# Side chains at the interface of a minibinder and a SnoaL-like protein

The target was a SnoaL-like domain-containing protein from the fungal group leotiomyceta. Its site combined part of a helix, stretches of strand and several loops, presenting both charged and nonpolar side chains.

Target sequence: MSRDALLVDVEKTWNEHLIDQPTQTAEQIKAGKALIELFLATFVYHDYNRTRELVSEDYIQHNPTLGTGRESIIEFAERETTDPNRPFKCNWKRILVDGQFVVAHIHVEAYDGTDGVRVVEILRYEKGVFTEHWDTAAPVPPKSEWKNQNGLF

The binder was a helical miniprotein of 65 residues.

Starting sequence: SKSDLTKDEKIELFREAAKRYRNGASLGDVGDWLKQYLEPDEATLVVALIMMGYSAEQARPLISN

In silico complex, binder last:
């Protein structure tokens, strides 16, 4: 997989898959695309040289089940996303940028036919690198449990 | 069927799954193990709660049955 293919996928995701995006400045767009690039480089392409360019060495992790620091994100990616029977597949729904904060609302597919997980990712982006991360996730419940028909996103 | 498990039995599955994750099992391996006992959507719930750091006590009201 080449760096060119990664960047093509970033542009495709930004231009074709996002919902309800506000008007954004060039700087906000750059930050939002950088988040897509981080996820693709790390969890799909396993281009960890690019991961290290995008993430500060002392990257602060707030998910208590993960280690802190840049190398911990790479360790997680290697453990969780490199089994060809369990590919990481993320459907980006919206990306919001306010100051140093980049927020992504995503759907992570399960490899087993279930409806997967809804995730909100919050990252701090400063001077071209991600320095801090928060997340929360909830599984998609069976449709028989839904109390409305408005969809999840 | 997997509907035969009591809530207490599902909580014990939660505890074992969380232990495996802390000891280095991938979320995929934990999920596959859970699916031997739980419906896939239940296993996905347990995996998500483990990934978010829930204790068994915090998970209990969120688990069906």
């Amino acid at each position: 997989m080449s760096r060119d293919a990664l960047l093509v996928d970033v542009e495709k995701t930004w231009n074709e898959h996002l919902i309800d995006q506000p008007t954004q400045t060039a700087e906000q767009i750059k930050a939002g695309k950088a988040l897509i690039e981080l996820f693709l480089a790390t969890f799909v392409y396993h281009d960890y040289n690019r991961t290290r360019e995008l993430v500060s060495e002392d990257y602060i992790q707030h998910n208590p089940t993960l280690g802190t620091g840049r190398e911990s994100i790479i360790e997680f990616a290697e453990r969780e996303t490199t089994d060809p029977n369990r590919p990481f597949k993320c459907n980006w729904k919206r990306i919001l940028v306010d100051g140093q904060f980049v927020v992504a609302h995503i759907h992570v597919e399960a490899y087993d036919g279930t409806d997967g997980v809804r995730v909100v990712e919050i990252l701090r982006y400063e001077k071209g690198v991600f320095t801090e991360h928060w997340d929360t996730a909830a599984p998609v419940p069976p449709k028989s449990e839904w109390k409305n028909q408005n969809g999840l996103f | 069927s997997k509907s035969d498990l009591t809530k207490d039995e599902k909580i014990e599955l939660f505890r074992e799954a969380a232990k495996r994750y802390r000891n280095g099992a991938s979320l995929g391996d934990v999920g596959d193990w859970l699916k031997q006992y739980l419906e896939p959507d239940e296993a996905t719930l347990v995996v998500a709660l483990i990934m978010m750091g829930y204790s068994a006590e915090q998970a209990r009201p969120l688990i069906s049955n």

All structures and outcomes here came from computational prediction, and none was confirmed by experiment. Each step made one or two substitutions in the working design, meaning the best variant so far, and was compared with it. Target residues are always labelled as such, and all others belong to the binder.

## 1. M51F

With M51F, computed binding went up sharply. The starting design could not be placed reliably on the target, whereas this variant had a defined position. F51, in helix 3, laid its ring against target L66 and F76, while backbone hydrogen bonds linked it to target N63 and T65. A broad, rigid ring probably suited this nonpolar patch better than flexible methionine. The variant became the working design.

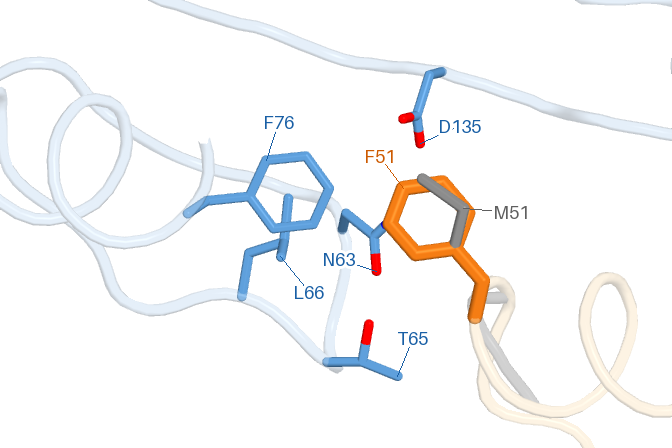
M51F is shown with the old side chain in gray, the new one in orange, and target N63, T65, L66, F76 and D135 in blue. In every panel, a dashed line is a polar contact in that particular model; a bond that most other predictions lack is treated as absent in the text.

## 2. L27V + I50Y

L27V + I50Y sent computed binding far down. In the working design, L27 in helix 2 rested against target F76 and E80, with a backbone hydrogen bond to the latter, and I50 in helix 3 only grazed target T65. The variant had no dependable placement. Either the shorter valine or the bulkier tyrosine could have spoiled the fit, and this step alone could not distinguish them. Neither was kept.

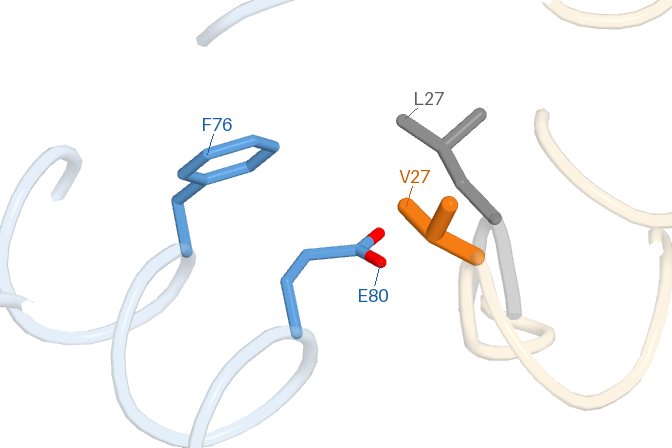
L27V is shown near target F76 and E80, with the variant overlaid on the earlier design's pose.

## 3. L27V

Computed binding also went down steeply with L27V alone. Leucine's contacts with target F76 and E80 gave way to an uncertain arrangement of the two proteins, so valine was sufficient for a large loss. Although both residues are nonpolar, valine is shorter and branches next to the backbone, which may have cost both reach and helix stability. L27 stayed.

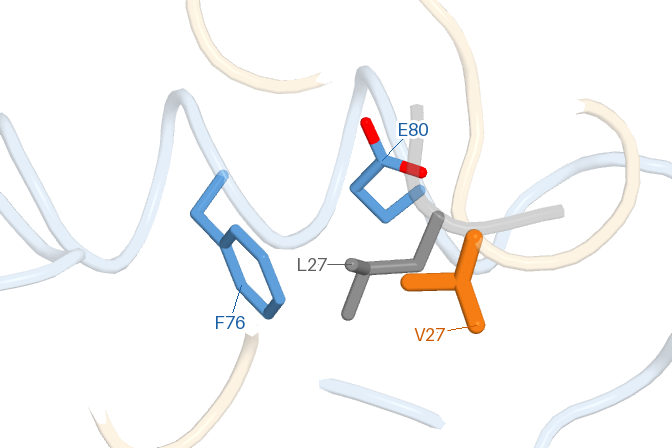
L27V is shown beside target F76 and E80.

## 4. Y21D + F51Y

After Y21D + F51Y, computed binding went down by a wide margin. Y21 in helix 1 had leaned on target T65 and hydrogen-bonded to it, and F51 had covered target L66 and F76. The variant could not be docked with confidence. Aspartate replaced a long aromatic side chain with a short charged one, while tyrosine may have brought a hydroxyl into nonpolar surroundings. Their effects were not separated, and both were dropped.

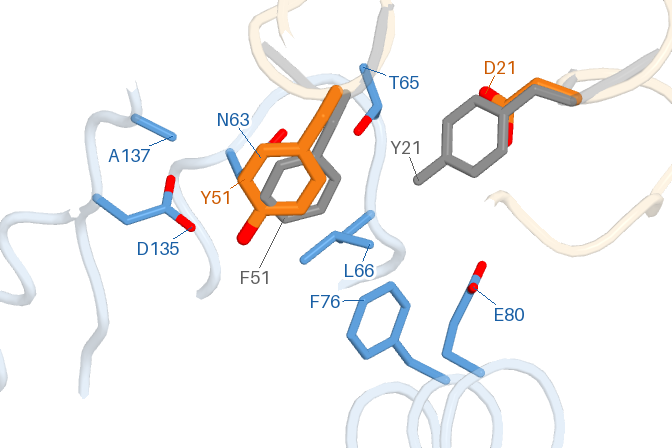
Y21D + F51Y is overlaid on the earlier design's pose, with target residues including N63, T65, L66 and F76.

## 5. D29W + D41Y

Computed binding went up with D29W + D41Y. In helix 3, D41 had only brushed target T114, whereas Y41 lay along the target loop of P139, V140, P141 and P142. In helix 2, D29 had formed a salt bridge with target R86, which W29 scarcely contacted. Aromatic rings often sit well against prolines, making Y41 a plausible contributor, but neither substitution was tested alone. Both entered the working design, although S26 lost its contact with target R79.

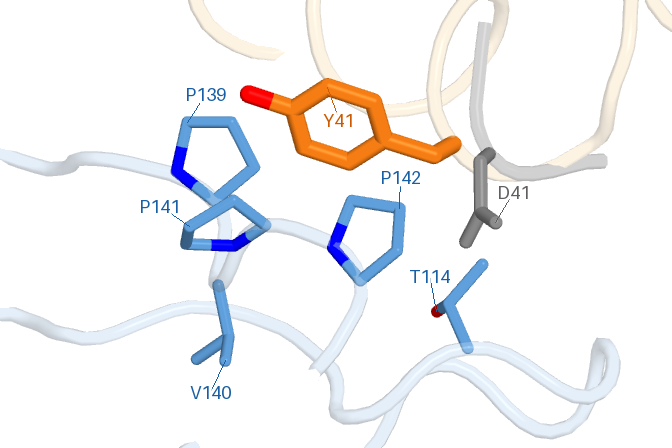
D41Y is shown with target T114 and P139 through P142.

## 6. L27Y + M52Y

The pair L27Y + M52Y drove computed binding down heavily. L27, which by now contacted only target E80, became a tyrosine that also reached target F76. In helix 3, Y52 retained methionine's contacts with target D135, T136 and A137, reached target N63 and hydrogen-bonded to target D135. T44 and A48 also met target P139, but F51 lost its backbone hydrogen bond to target N63.

The larger rings may have disturbed the seating of helix 3, though the contacts, mostly gains, did not explain so large a drop. The working design was unchanged.

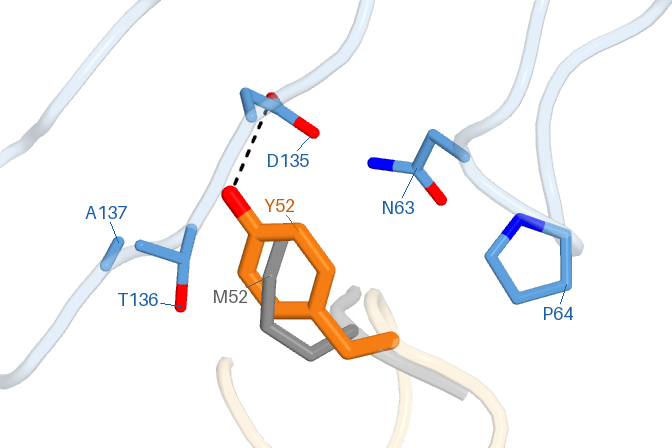
M52Y is shown with target N63, P64, D135, T136 and A137.

## 7. S64K

S64K left computed binding about level. S64, in a loop near the binder's C-terminus, had no consistent partner, while K64 formed a salt bridge with target E145. Such pairs often contribute little when exposed, because water competes for both charges, and that may have applied here. Serine was retained.

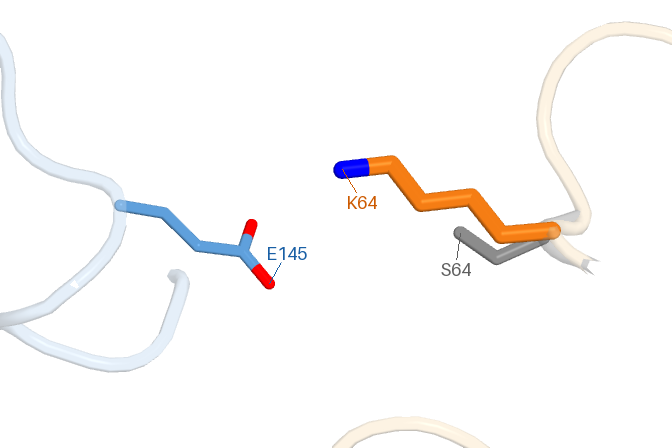
S64K is shown beside target E145.

## 8. F51I

With F51I, computed binding went far down. Phenylalanine had spanned target L66 and F76, but the isoleucine variant found no reliable position. Nonpolar character alone was apparently insufficient: like the original methionine, isoleucine lacked the flat face that this patch seemed to prefer. F51 remained.

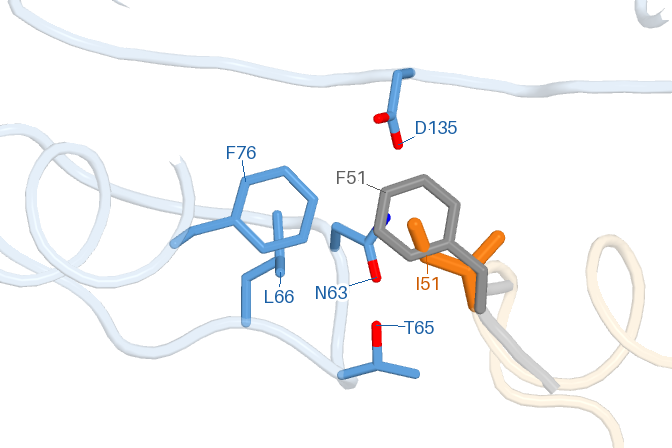
F51I is shown among target N63, T65, L66, F76 and D135.

## 9. P40D

P40D brought computed binding down sharply. P40, at the start of helix 3, had made only glancing contact with target D112 and T114, yet its replacement left the binder's placement uncertain. The new negative charge may have repelled target D112, or proline's rigidity may have helped to position the helix. The substitution was discarded.

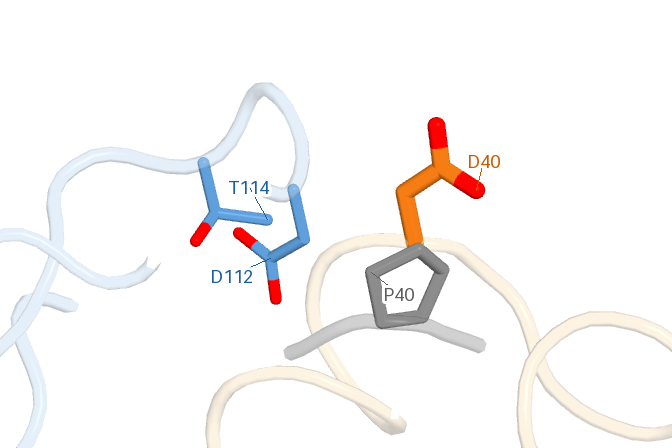
P40D is shown near target D112 and T114.

## 10. A48V

A48V moved computed binding up. A48 in helix 3 had just reached target P139, whereas V48 nestled against target V117, A137, A138 and P139. S26 also regained its contact with target R79. Valine's extra methyl groups probably filled nonpolar space that alanine had left open over the target's strands. V48 joined the working design.

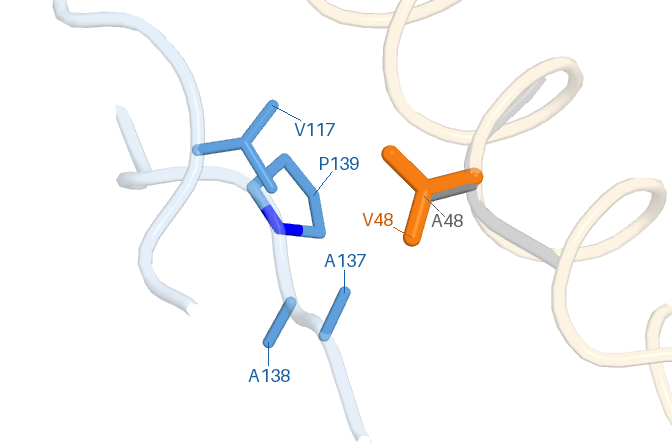
A48V is shown with target V117, A137, A138 and P139.

## 11. F51N

Computed binding went down greatly with F51N. Without the ring that had rested on target L66 and F76, the prediction gave no trustworthy arrangement. A small polar amide presumably could neither cover that surface nor repay the cost of leaving water. The working design kept phenylalanine.

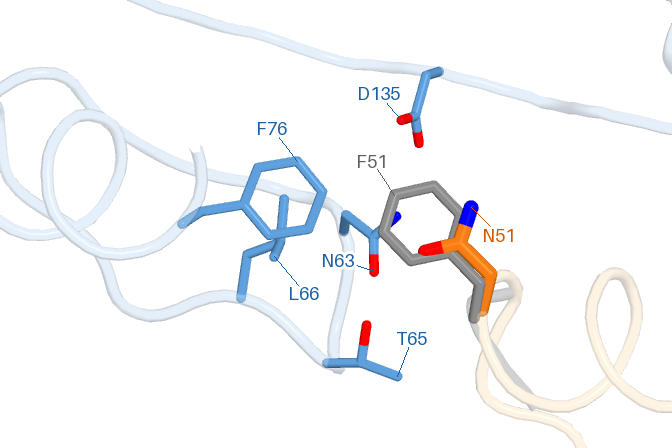
F51N is overlaid on the earlier design's pose, with target N63, T65, L66, F76 and D135.

## 12. L13V + L62F

L13V + L62F made little difference to computed binding. Neither position 13 in helix 1 nor position 62 in helix 4 held a consistent target contact, before or after. These nonpolar exchanges were probably tolerated because they lay outside the interface. They were not carried forward.

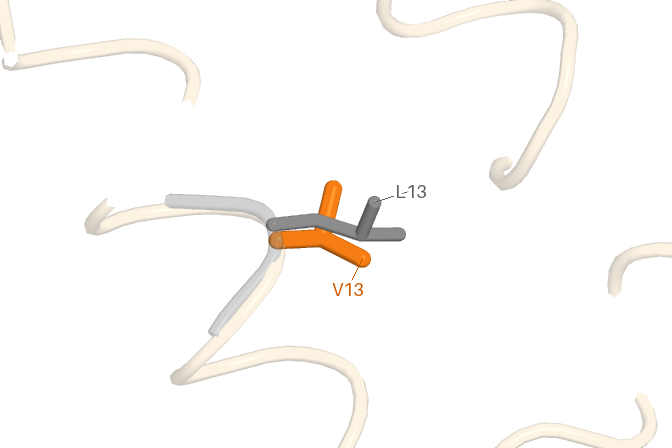
L13V is shown, with no target residue near enough to be drawn.

## 13. L27R + D32Y

Under L27R + D32Y, computed binding went steeply down. In helix 2, L27 had sat against target E80, and D32 had formed a salt bridge with target R86. The variant had no well-defined placement. Arginine might seem a natural partner for target E80, but no such pairing could be established, and tyrosine removed the charge that had paired with target R86. Either change could have been responsible, and neither was adopted.

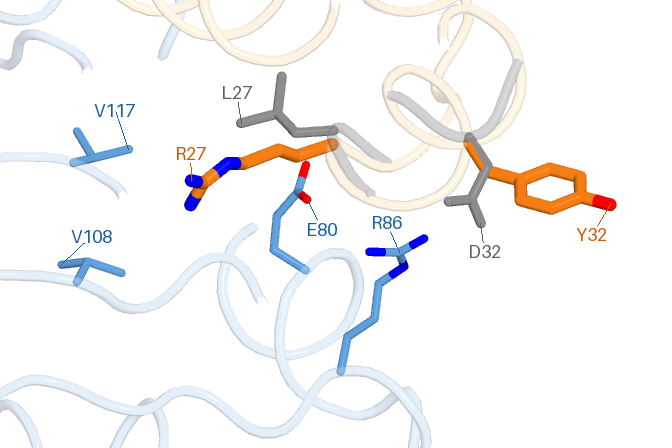
L27R + D32Y is overlaid on the earlier design's pose, with target E80, R86, V108 and V117.

## 14. K35N

Computed binding held roughly steady with K35N. K35 in helix 2 had lain against target D112 and formed a salt bridge with it, while the shorter, neutral N35 only skimmed it. The contact between S26 and target R79 also disappeared. Neither interaction therefore seemed essential, but with no gain from the change, K35 stayed.

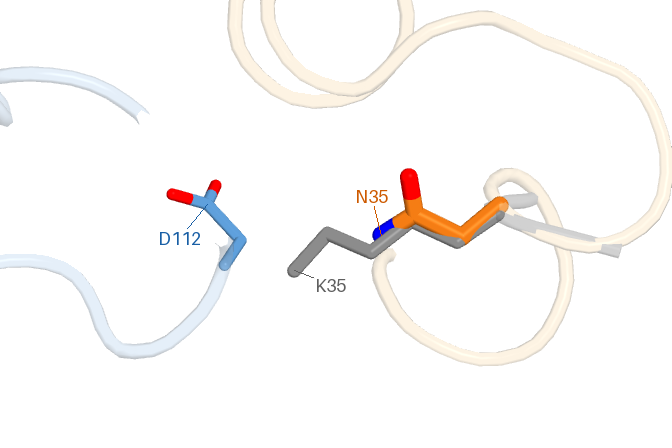
K35N is shown beside target D112.

## 15. Y41E

After Y41E, computed binding was about the same. Y41 had stretched along target P139 through P142, whereas E41 contacted target T114 and P142. An aromatic ring was evidently dispensable in this background, which cautioned against crediting the gain in step 5 to tyrosine's contacts alone. The working design retained Y41.

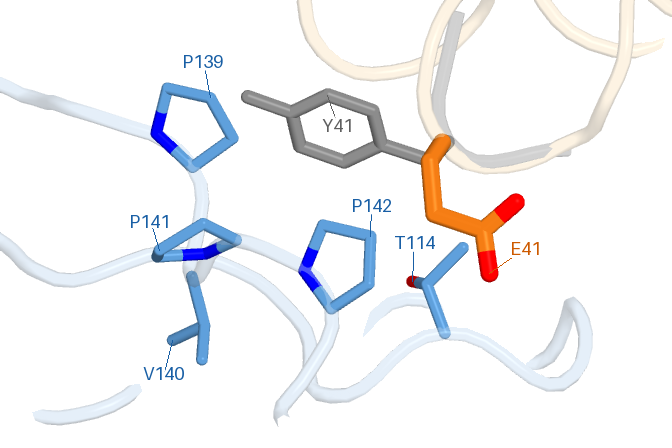
Y41E is shown with target T114 and P139 through P142.

## 16. L45F + F51Q

L45F + F51Q took computed binding far down. Position 45 in helix 3 contacted target P139 with either side chain. Q51 preserved the backbone hydrogen bonds to target N63 and T65 but lost the contacts with target L66 and F76, and S26 parted from target R79. Given the other results at position 51, loss of the ring was the likeliest cause, although a cost from F45 could not be excluded. Both substitutions were set aside.

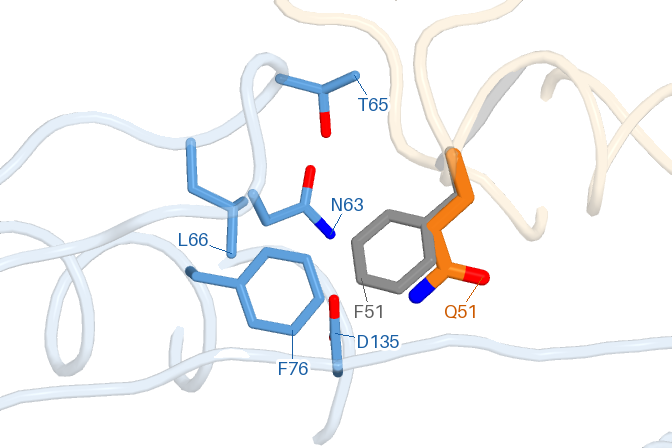
F51Q is shown among target N63, T65, L66, F76 and D135.

## The final design and the target's preferences

The best design overall was that of step 10, carrying D29W + D41Y + A48V + M51F. Its computed binding was far above that of the start, and its interface was predicted with confidence.

Final sequence: SKSDLTKDEKIELFREAAKRYRNGASLGWVGDWLKQYLEPYEATLVVVLIFMGYSAEQARPLISN

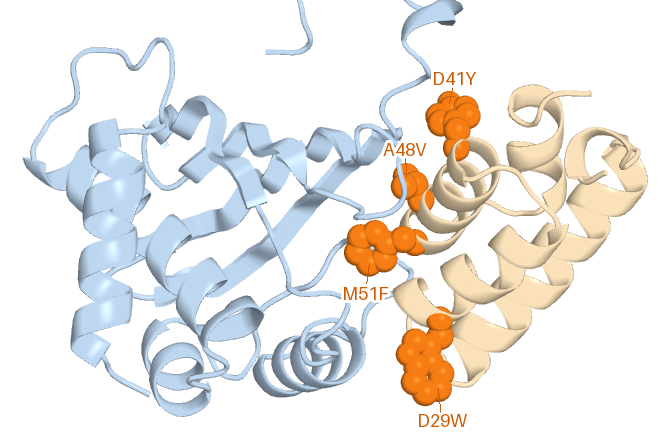
The whole final complex is shown with the target in pale blue, the binder in pale orange and the side chains that differ from the start as orange spheres.

The predictions favored an interface built around helix 3. The clearest preference was for phenylalanine at position 51, against target L66 and F76, while valine suited position 48 better than alanine, over target V117 and A137 through P139. In helix 2, leucine was favored at position 27, beside target E80. Y21 on target T65, D32 opposite target R86 and M52 along target D135 through A137 also formed part of the interface, but they were changed only in pairs, so their individual importance remained uncertain.

The predictions tolerated the substitutions tried at positions 13, 35, 41, 62 and 64. They disfavored nonaromatic residues at 51, valine at 27 and aspartate in place of P40, near target D112. Extra contacts or an added salt bridge did not by themselves raise computed binding, and the gains traceable to single substitutions came from nonpolar side chains that appeared to match the shape of the target's surface.